# Mutating a minibinder against a MerR-family regulator

A tyrosine in a loop marks the binding site on this target, a MerR-family transcriptional regulator from Geoglobus acetivorans. Beside it lie hydrophobic helical residues and a run of lysines and arginines. All structures and binding outcomes here are computed predictions, not measurements.

Target sequence: MSTNDKRREYYSISELAEELDVSTRTIRYYEEIGLLNPQRTPGNHRIFTKRDRARLKLILRGKRLGFTLEEIKQILDMYDVSEPEQIRFTLKLAHEKLREIEDKLEDLKIMKAELEDLIERLNERLTALEGQTQKRNSVKA

Starting 66-residue binder: SDEEAEELKEEILELIEDASRESEPLRRAAGHLRFLFLFMEAEDADDYSDALAYTADLIAEARARE

Structure prediction before any mutation:
Amino acid sequence: MSTNDKRREYYSISELAEELDVSTRTIRYYEEIGLLNPQRTPGNHRIFTKRDRARLKLILRGKRLGFTLEEIKQILDMYDVSEPEQIRFTLKLAHEKLREIEDKLEDLKIMKAELEDLIERLNERLTALEGQTQKRNSVKA
Amino acid sequence: SDEEAEELKEEILELIEDASRESEPLRRAAGHLRFLFLFMEAEDADDYSDALAYTADLIAEARARE
């Protein structure tokens, strides 16, 4: 922790954006809505600490799981409740997302079946057309 | 490294546990940090180094608000 981390105590917005594969516009938006609160240099440039990078990583993981930014803010800033209350709140949100995913999986199953049926019909038509070409060539012989 | 990641993970958990025994406000902060640590799903030493900084800062903030 000590000397190894001394040179990487601070990050520019560009460094964070590149490292975490997000745009600088996205990072600025997270500051605007209160998800991030970076410090400023005397030159008025944003500087980010390891804490800020950790918080950005948390935000991005929440997005990957399908939570909205409002839901992520609630999860990260839930200071005034007991640990069981926080877990129950987050479990409720996670189950809601899981139901949404299950609904999407069902829709994708339907879409897959429809596409498979289309592929079958197209292959049958193509086979018929190729057979007509083959039949014409044989009759002319 | 995997060895460095494990050491950092142990340090984080120790800080959280110590805070949980110190005072009621710090016990609540520790509970929140335990939850965030589960949510974070840290994977490598860099993740754990960031998590350690977050943990230490949140504990310091909670202590200052007392």

The binder's second helix sets His32 against that tyrosine, Tyr79, and Phe35, Leu36, Phe39 and Met40 against the hydrophobic surface. Its third helix presents acidic side chains to the target's Lys50, Arg51, Arg53 and Lys57. Each trial mutates the reference, the best design so far, and is compared with it. All mutations are in the binder.

## Trial 1: His32→Arg + Ala42→Ser

Computed binding goes down sharply, and no reliable complex is predicted. In the reference, His32 hydrogen-bonds to the target's Gln86 and the backbone of Leu76 and Met78, whereas loop residue Ala42 has no lasting contact. A long, charged arginine probably cannot reproduce this geometry, though the mutations are not separated.

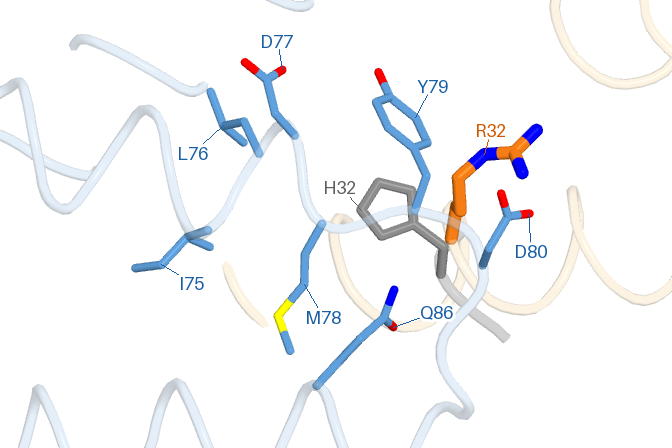
His32→Arg near the target's Leu76, Met78, Tyr79 and Gln86, with the old side chain gray, the new one orange and target residues blue. Throughout, dashed lines are the polar contacts of just the one model drawn; the discussion ignores those that don't recur across predictions.

## Trial 2: Leu8→Ile + Glu41→Gln

This variant is expected to be a much weaker binder, with no dependable placement. Loop residue Glu41 lies against the target's Arg61, and glutamine removes its complementary charge. Leu8, in the first helix, is outside the interface, but a β-branched replacement could disturb the fold. Either may be responsible.

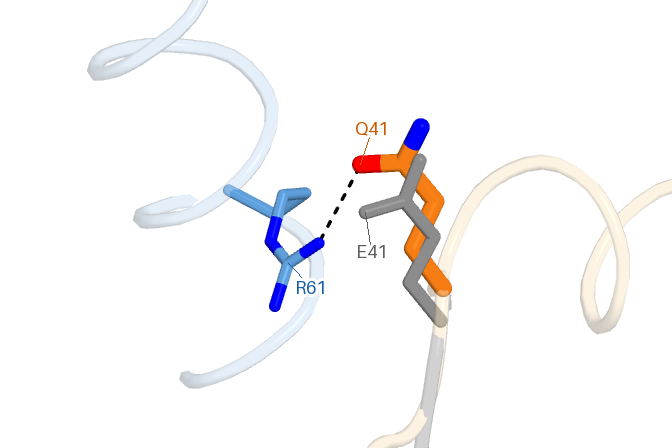
Glu41→Gln beside the target's Arg61.

## Trial 3: His32→Phe + Tyr54→His

Computed binding goes far down, leaving the binder's position uncertain. Phenylalanine lacks the ring nitrogens with which His32 forms hydrogen bonds. Tyr54, in the third helix, rests against the target's Arg51, Ala54, Arg55 and Leu58 and hydrogen-bonds to Arg55, a reach the shorter histidine may not match.

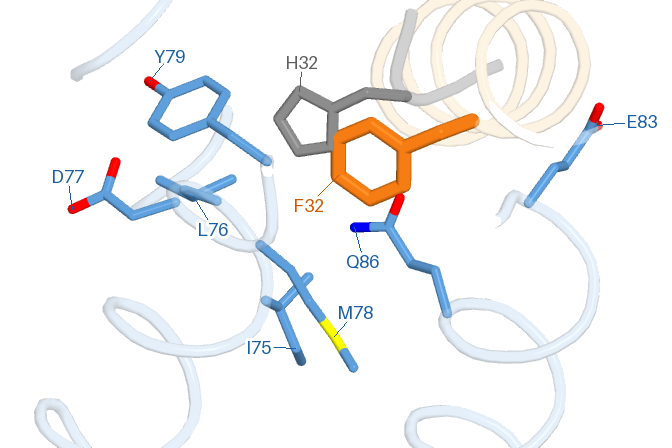
His32→Phe laid onto the reference pose, near the target's Leu76, Met78, Tyr79 and Gln86.

## Trial 4: Ser49→Asp + Ile59→Val

The pair is expected to make a weaker binder. Asp49 replaces serine's hydrogen bond to the target's Lys50 with a salt bridge, while the binder's Asp50 loses its own bridge to that lysine. This exchange need not be costly. Position 59 stays off the target, but valine might loosen the binder's internal packing.

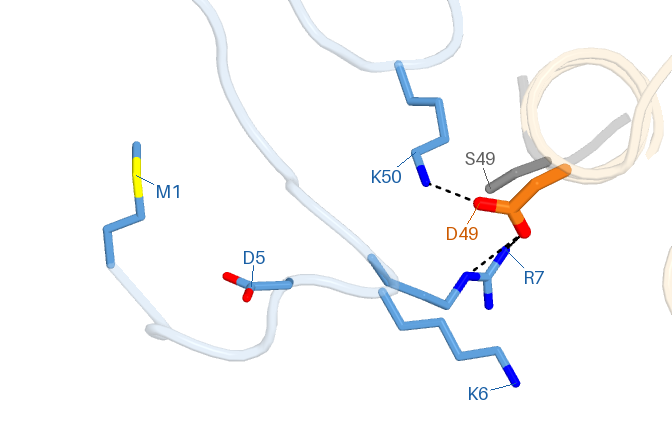
Ser49→Asp near the target's Arg7 and Lys50.

## Trial 5: Arg34→Lys + Ala51→Asp

Computed binding goes down steeply, and the complex is no longer predicted with confidence. Arg34, in the second helix, meets the target's Glu83; lysine keeps the charge but lacks the broad guanidinium group. Ala51 only grazes the target's Ala54, and aspartate may be poorly accommodated near that nonpolar surface.

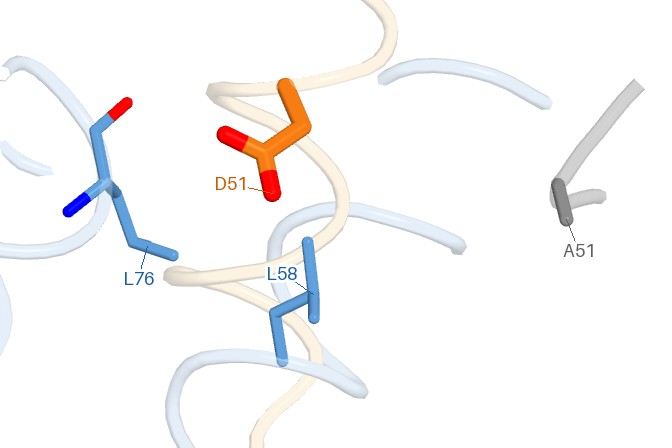
Ala51→Asp laid onto the reference pose, near the target's Leu58 and Leu76.

## Trial 6: Leu36→Val

Computed binding stays about level, and the reference is retained. Leu36 contacts the target's Leu76, whereas Val36 contacts Leu58. The smaller side chain apparently trades one hydrophobic partner for another at little cost.

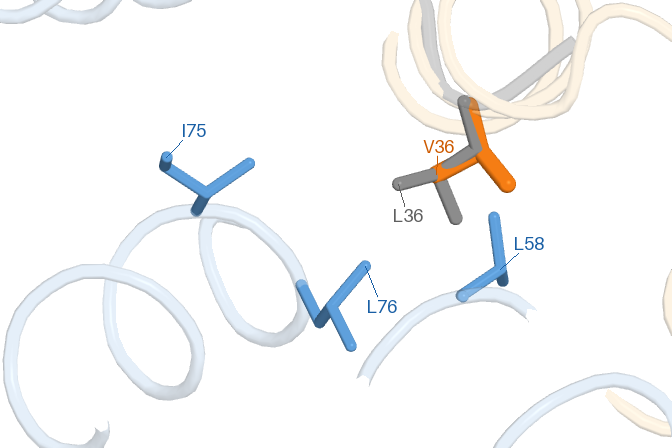
Leu36→Val among the target's Leu58, Ile75 and Leu76.

## Trial 7: Ala29→Val + Glu41→Asp

This design is expected to be a stronger binder and becomes the reference. Position 29, in the second helix, has no steady target contact in either form. Asp41 keeps the negative charge but only brushes the target's Arg61. The binder's Asp50 gains packing against the target's Lys57, while its Phe39 loses the target's Leu58. These shifts do not clearly explain the gain.

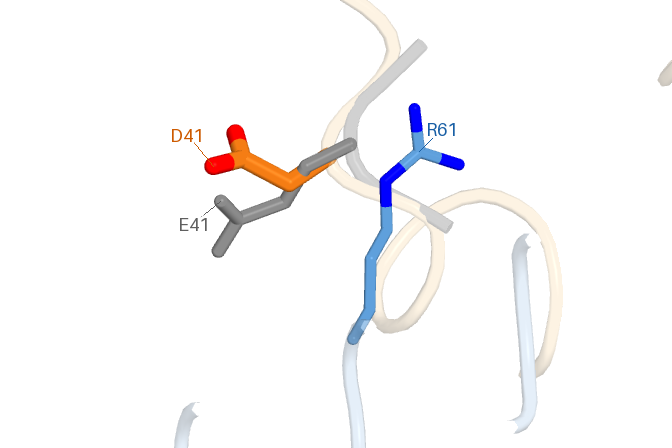
Glu41→Asp beside the target's Arg61.

## Trial 8: Arg28→Met + Ala53→Phe

Computed binding goes down. Arg28, in the second helix, only skims the target's Tyr79, whereas Met28 settles against Val81 and Ser82. Phe53 keeps alanine's contact with the target's Lys50, but the binder's Asp50 no longer packs against the target's Arg53. The bulky ring may disturb this charged patch, though its effect is not isolated.

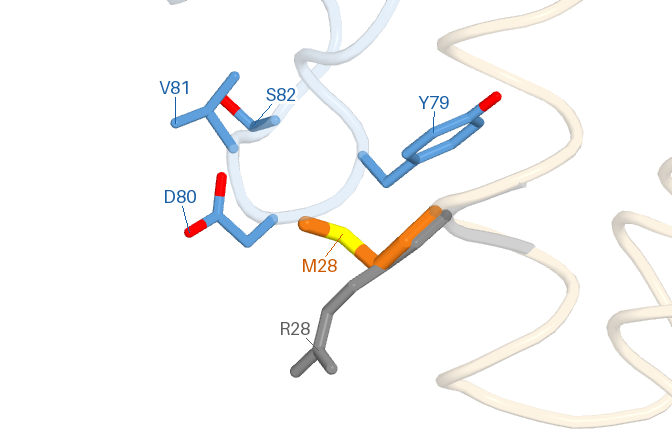
Arg28→Met beside the target's Tyr79, Asp80, Val81 and Ser82.

## Trial 9: Arg34→Phe + Glu61→Tyr

A much weaker binder is expected, and no trustworthy arrangement emerges. In the reference, Arg34 faces the target's Glu83, and Glu61, in the third helix, forms a salt bridge with the target's Arg51. Neutral aromatic rings remove the charge complementarity at both places, a plausible cause of the loss.

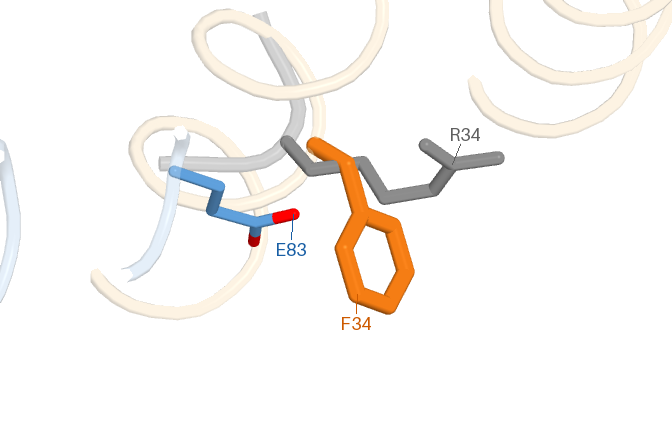
Arg34→Phe laid onto the reference pose, beside the target's Glu83.

## Trial 10: Arg34→His + Ser49→Pro

Computed binding goes down by a large margin. His34 still touches the target's Glu83 and hydrogen-bonds to it, but is probably uncharged. Pro49 loses serine's now faint contact with the target's Lys50 and may distort the third helix. Salt bridges from the binder's Asp46 and Asp50 to the target's Arg53 and Lys50, respectively, also disappear.

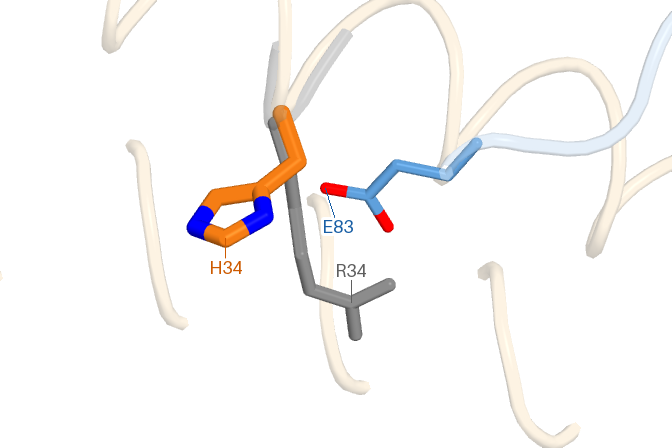
Arg34→His beside the target's Glu83.

## Trial 11: Arg28→Leu

Computed binding goes up, and Leu28 is carried forward. Where arginine grazes only the target's Tyr79, leucine lightly touches the loop from Tyr79 to Ser82. A compact nonpolar side chain may suit this edge, although such light contacts are an incomplete explanation. The result also hints that Phe53 is the liability in trial 8.

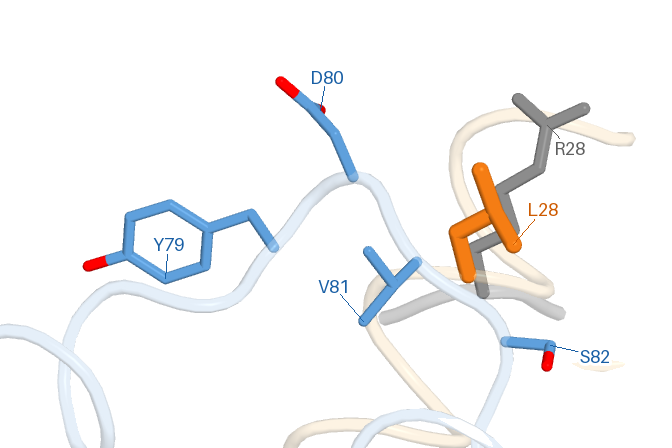
Arg28→Leu beside the target's Tyr79, Asp80, Val81 and Ser82.

## Trial 12: Leu8→Phe + Ala51→Leu

The variant is expected to be a stronger binder, so both mutations enter the reference. Phe8 has no steady target contact, and Leu51, like alanine, just reaches the target's Ala54. The binder's Met40 gains contact with the target's Lys57, while its Asp46 loses the bridge to Arg53. The larger hydrophobic residues may improve packing within the binder.

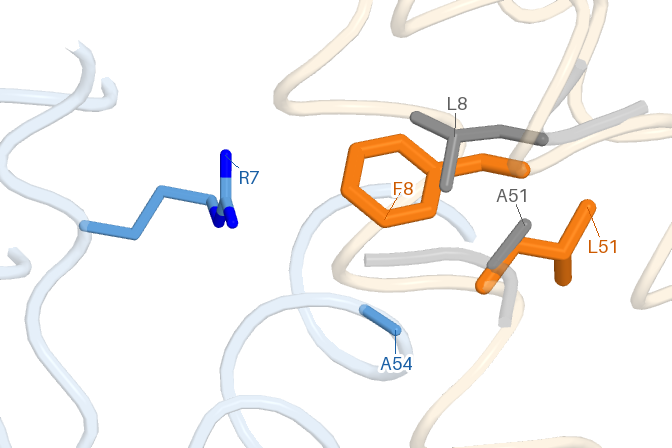
Ala51→Leu and Leu8→Phe, with the target's Arg7 and Ala54.

## Trial 13: Asp18→Glu

Computed binding is essentially unchanged, and the mutation is not kept. Position 18 lies in the first helix, away from the target, and the longer side chain preserves the charge.

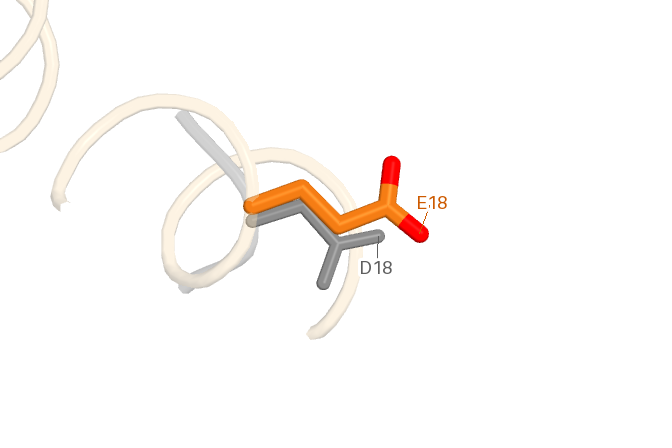
Asp18→Glu, with no target residue close enough to draw.

## Trial 14: Ser49→Glu + Ala56→Arg

This design is expected to bind about as well as the reference, which stands. Glu49 touches the target's Arg7 and replaces serine's hydrogen bond to Lys50 with a salt bridge; position 56 stays off the target. The binder's Asp50 loses its bridge to Lys50 and its Asp41 loses contact with Arg61, perhaps offsetting any gain.

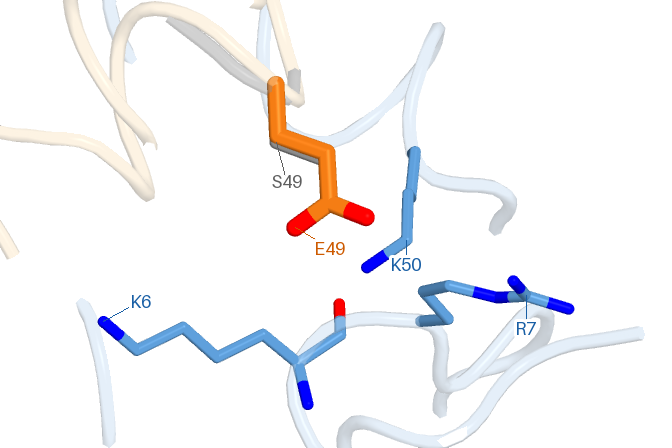
Ser49→Glu near the target's Lys6, Arg7 and Lys50.

## Trial 15: Glu66→Gln

Computed binding holds steady, leaving the reference in place. The binder's C-terminal residue has no lasting target contact in either form, so its side-chain charge appears to matter little.

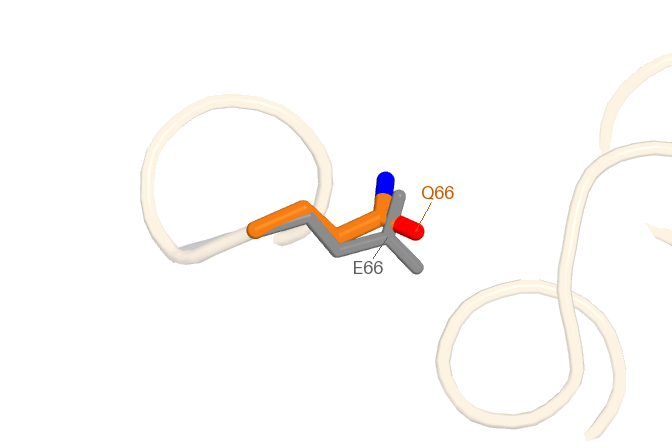
Glu66→Gln, with no target residue close enough to draw.

## Trial 16: Arg34→Trp

This single mutation is expected to make a far weaker binder, without a reliable docked structure. In the current reference, Arg34 both lies against the target's Glu83 and forms a salt bridge with it, which the bulky, neutral indole cannot do. Since the lysine variant in trial 5 also fares badly, arginine's shape may matter alongside its charge.

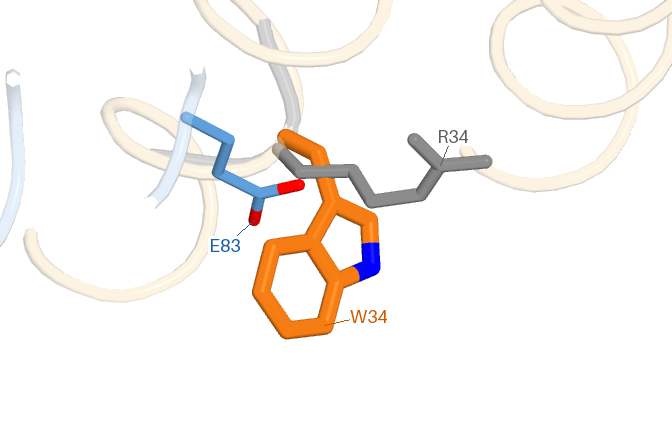
Arg34→Trp laid onto the reference pose, beside the target's Glu83.

## Trial 17: Ala53→Trp + Tyr54→Phe

Computed binding goes down heavily. Trp53 keeps alanine's contact with the target's Lys50 and adds Met1 and Glu9. Phe54 retains tyrosine's packing but, lacking the hydroxyl, loses the hydrogen bond to the target's Arg55. New packing elsewhere, including the binder's Phe39 against the target's Leu76, does not compensate. The missing hydroxyl, the bulk at 53, or both may be responsible.

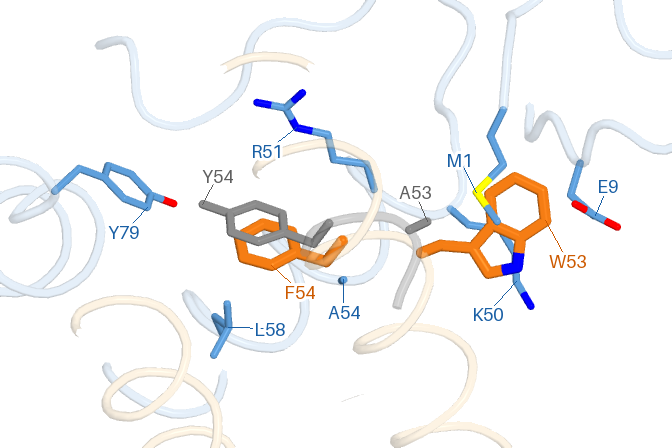
Tyr54→Phe and Ala53→Trp near the target's Met1, Glu9, Lys50, Arg51, Ala54 and Leu58.

## Trial 18: His32→Ile + Met40→Glu

The variant is expected to be a much weaker binder and cannot be placed with confidence. Isoleucine cannot supply the side-chain hydrogen bonds of His32. Met40 lies against the target's Lys57 and Leu58, and glutamate, although suited to the lysine, would bring charge to a hydrophobic contact.

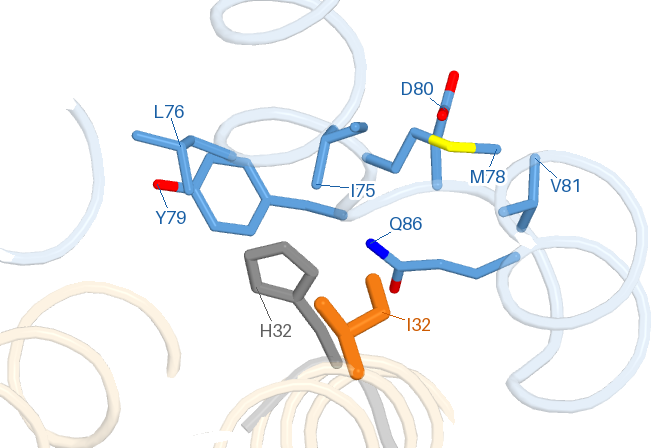
His32→Ile laid onto the reference pose, near the target's Leu76, Met78, Tyr79 and Gln86.

## Trial 19: Ser49→Glu

Computed binding barely moves, and serine stays. In place of serine's hydrogen bond, Glu49 forms salt bridges with the target's Lys50 and Arg7, while the binder's Asp50 again loses its bridge to Lys50. The neighbouring carboxylates seem to compete for that lysine.

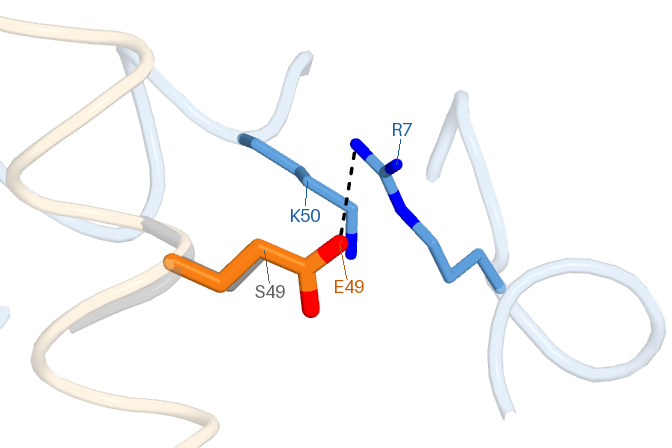
Ser49→Glu beside the target's Arg7 and Lys50.

## The final design

The best design, from trial 12, carries Leu8→Phe + Arg28→Leu + Ala29→Val + Glu41→Asp + Ala51→Leu. It is expected to be a far stronger binder than the starting design, and its interface is predicted with confidence.

Final sequence: SDEEAEEFKEEILELIEDASRESEPLRLVAGHLRFLFLFMDAEDADDYSDLLAYTADLIAEARARE

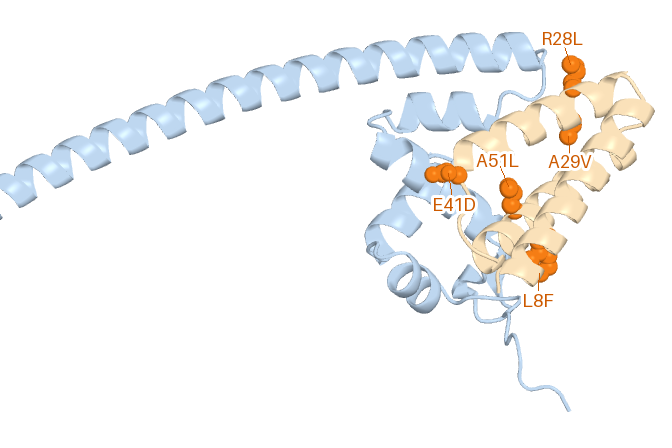
The whole final complex, with the target pale blue, the binder pale orange and side chains that differ from the start as orange spheres.

## What the predictions favor

The predictions favor keeping the binder's polar anchors: His32 for the target's loop backbone and Gln86, Arg34 for Glu83, and Tyr54 for Arg55. Every variant replacing one has much lower computed binding, although only Arg34 is tested alone.

The binder's Phe35, Leu36, Phe39 and Met40 provide hydrophobic cover for the target's Leu58, Phe67, Ile75 and Leu76, with valine tolerated at 36. The basic patch is matched by acids: binder Asp41 with target Arg61, Asp47 with Lys57, Asp50 with Lys50, Arg53 and Lys57, and Glu61 with Arg51. An extra acid at 49 brings no predicted gain.

Gains accompany hydrophobic residues at or beyond the rim, namely leucine at 28 and, within paired mutations, Phe8, Val29 and Leu51. On the less certain evidence of paired mutations, the predictions disfavor large aromatics at 53, proline at 49, acids at 40 or 51, and loss of the negative charge at 41 or 61.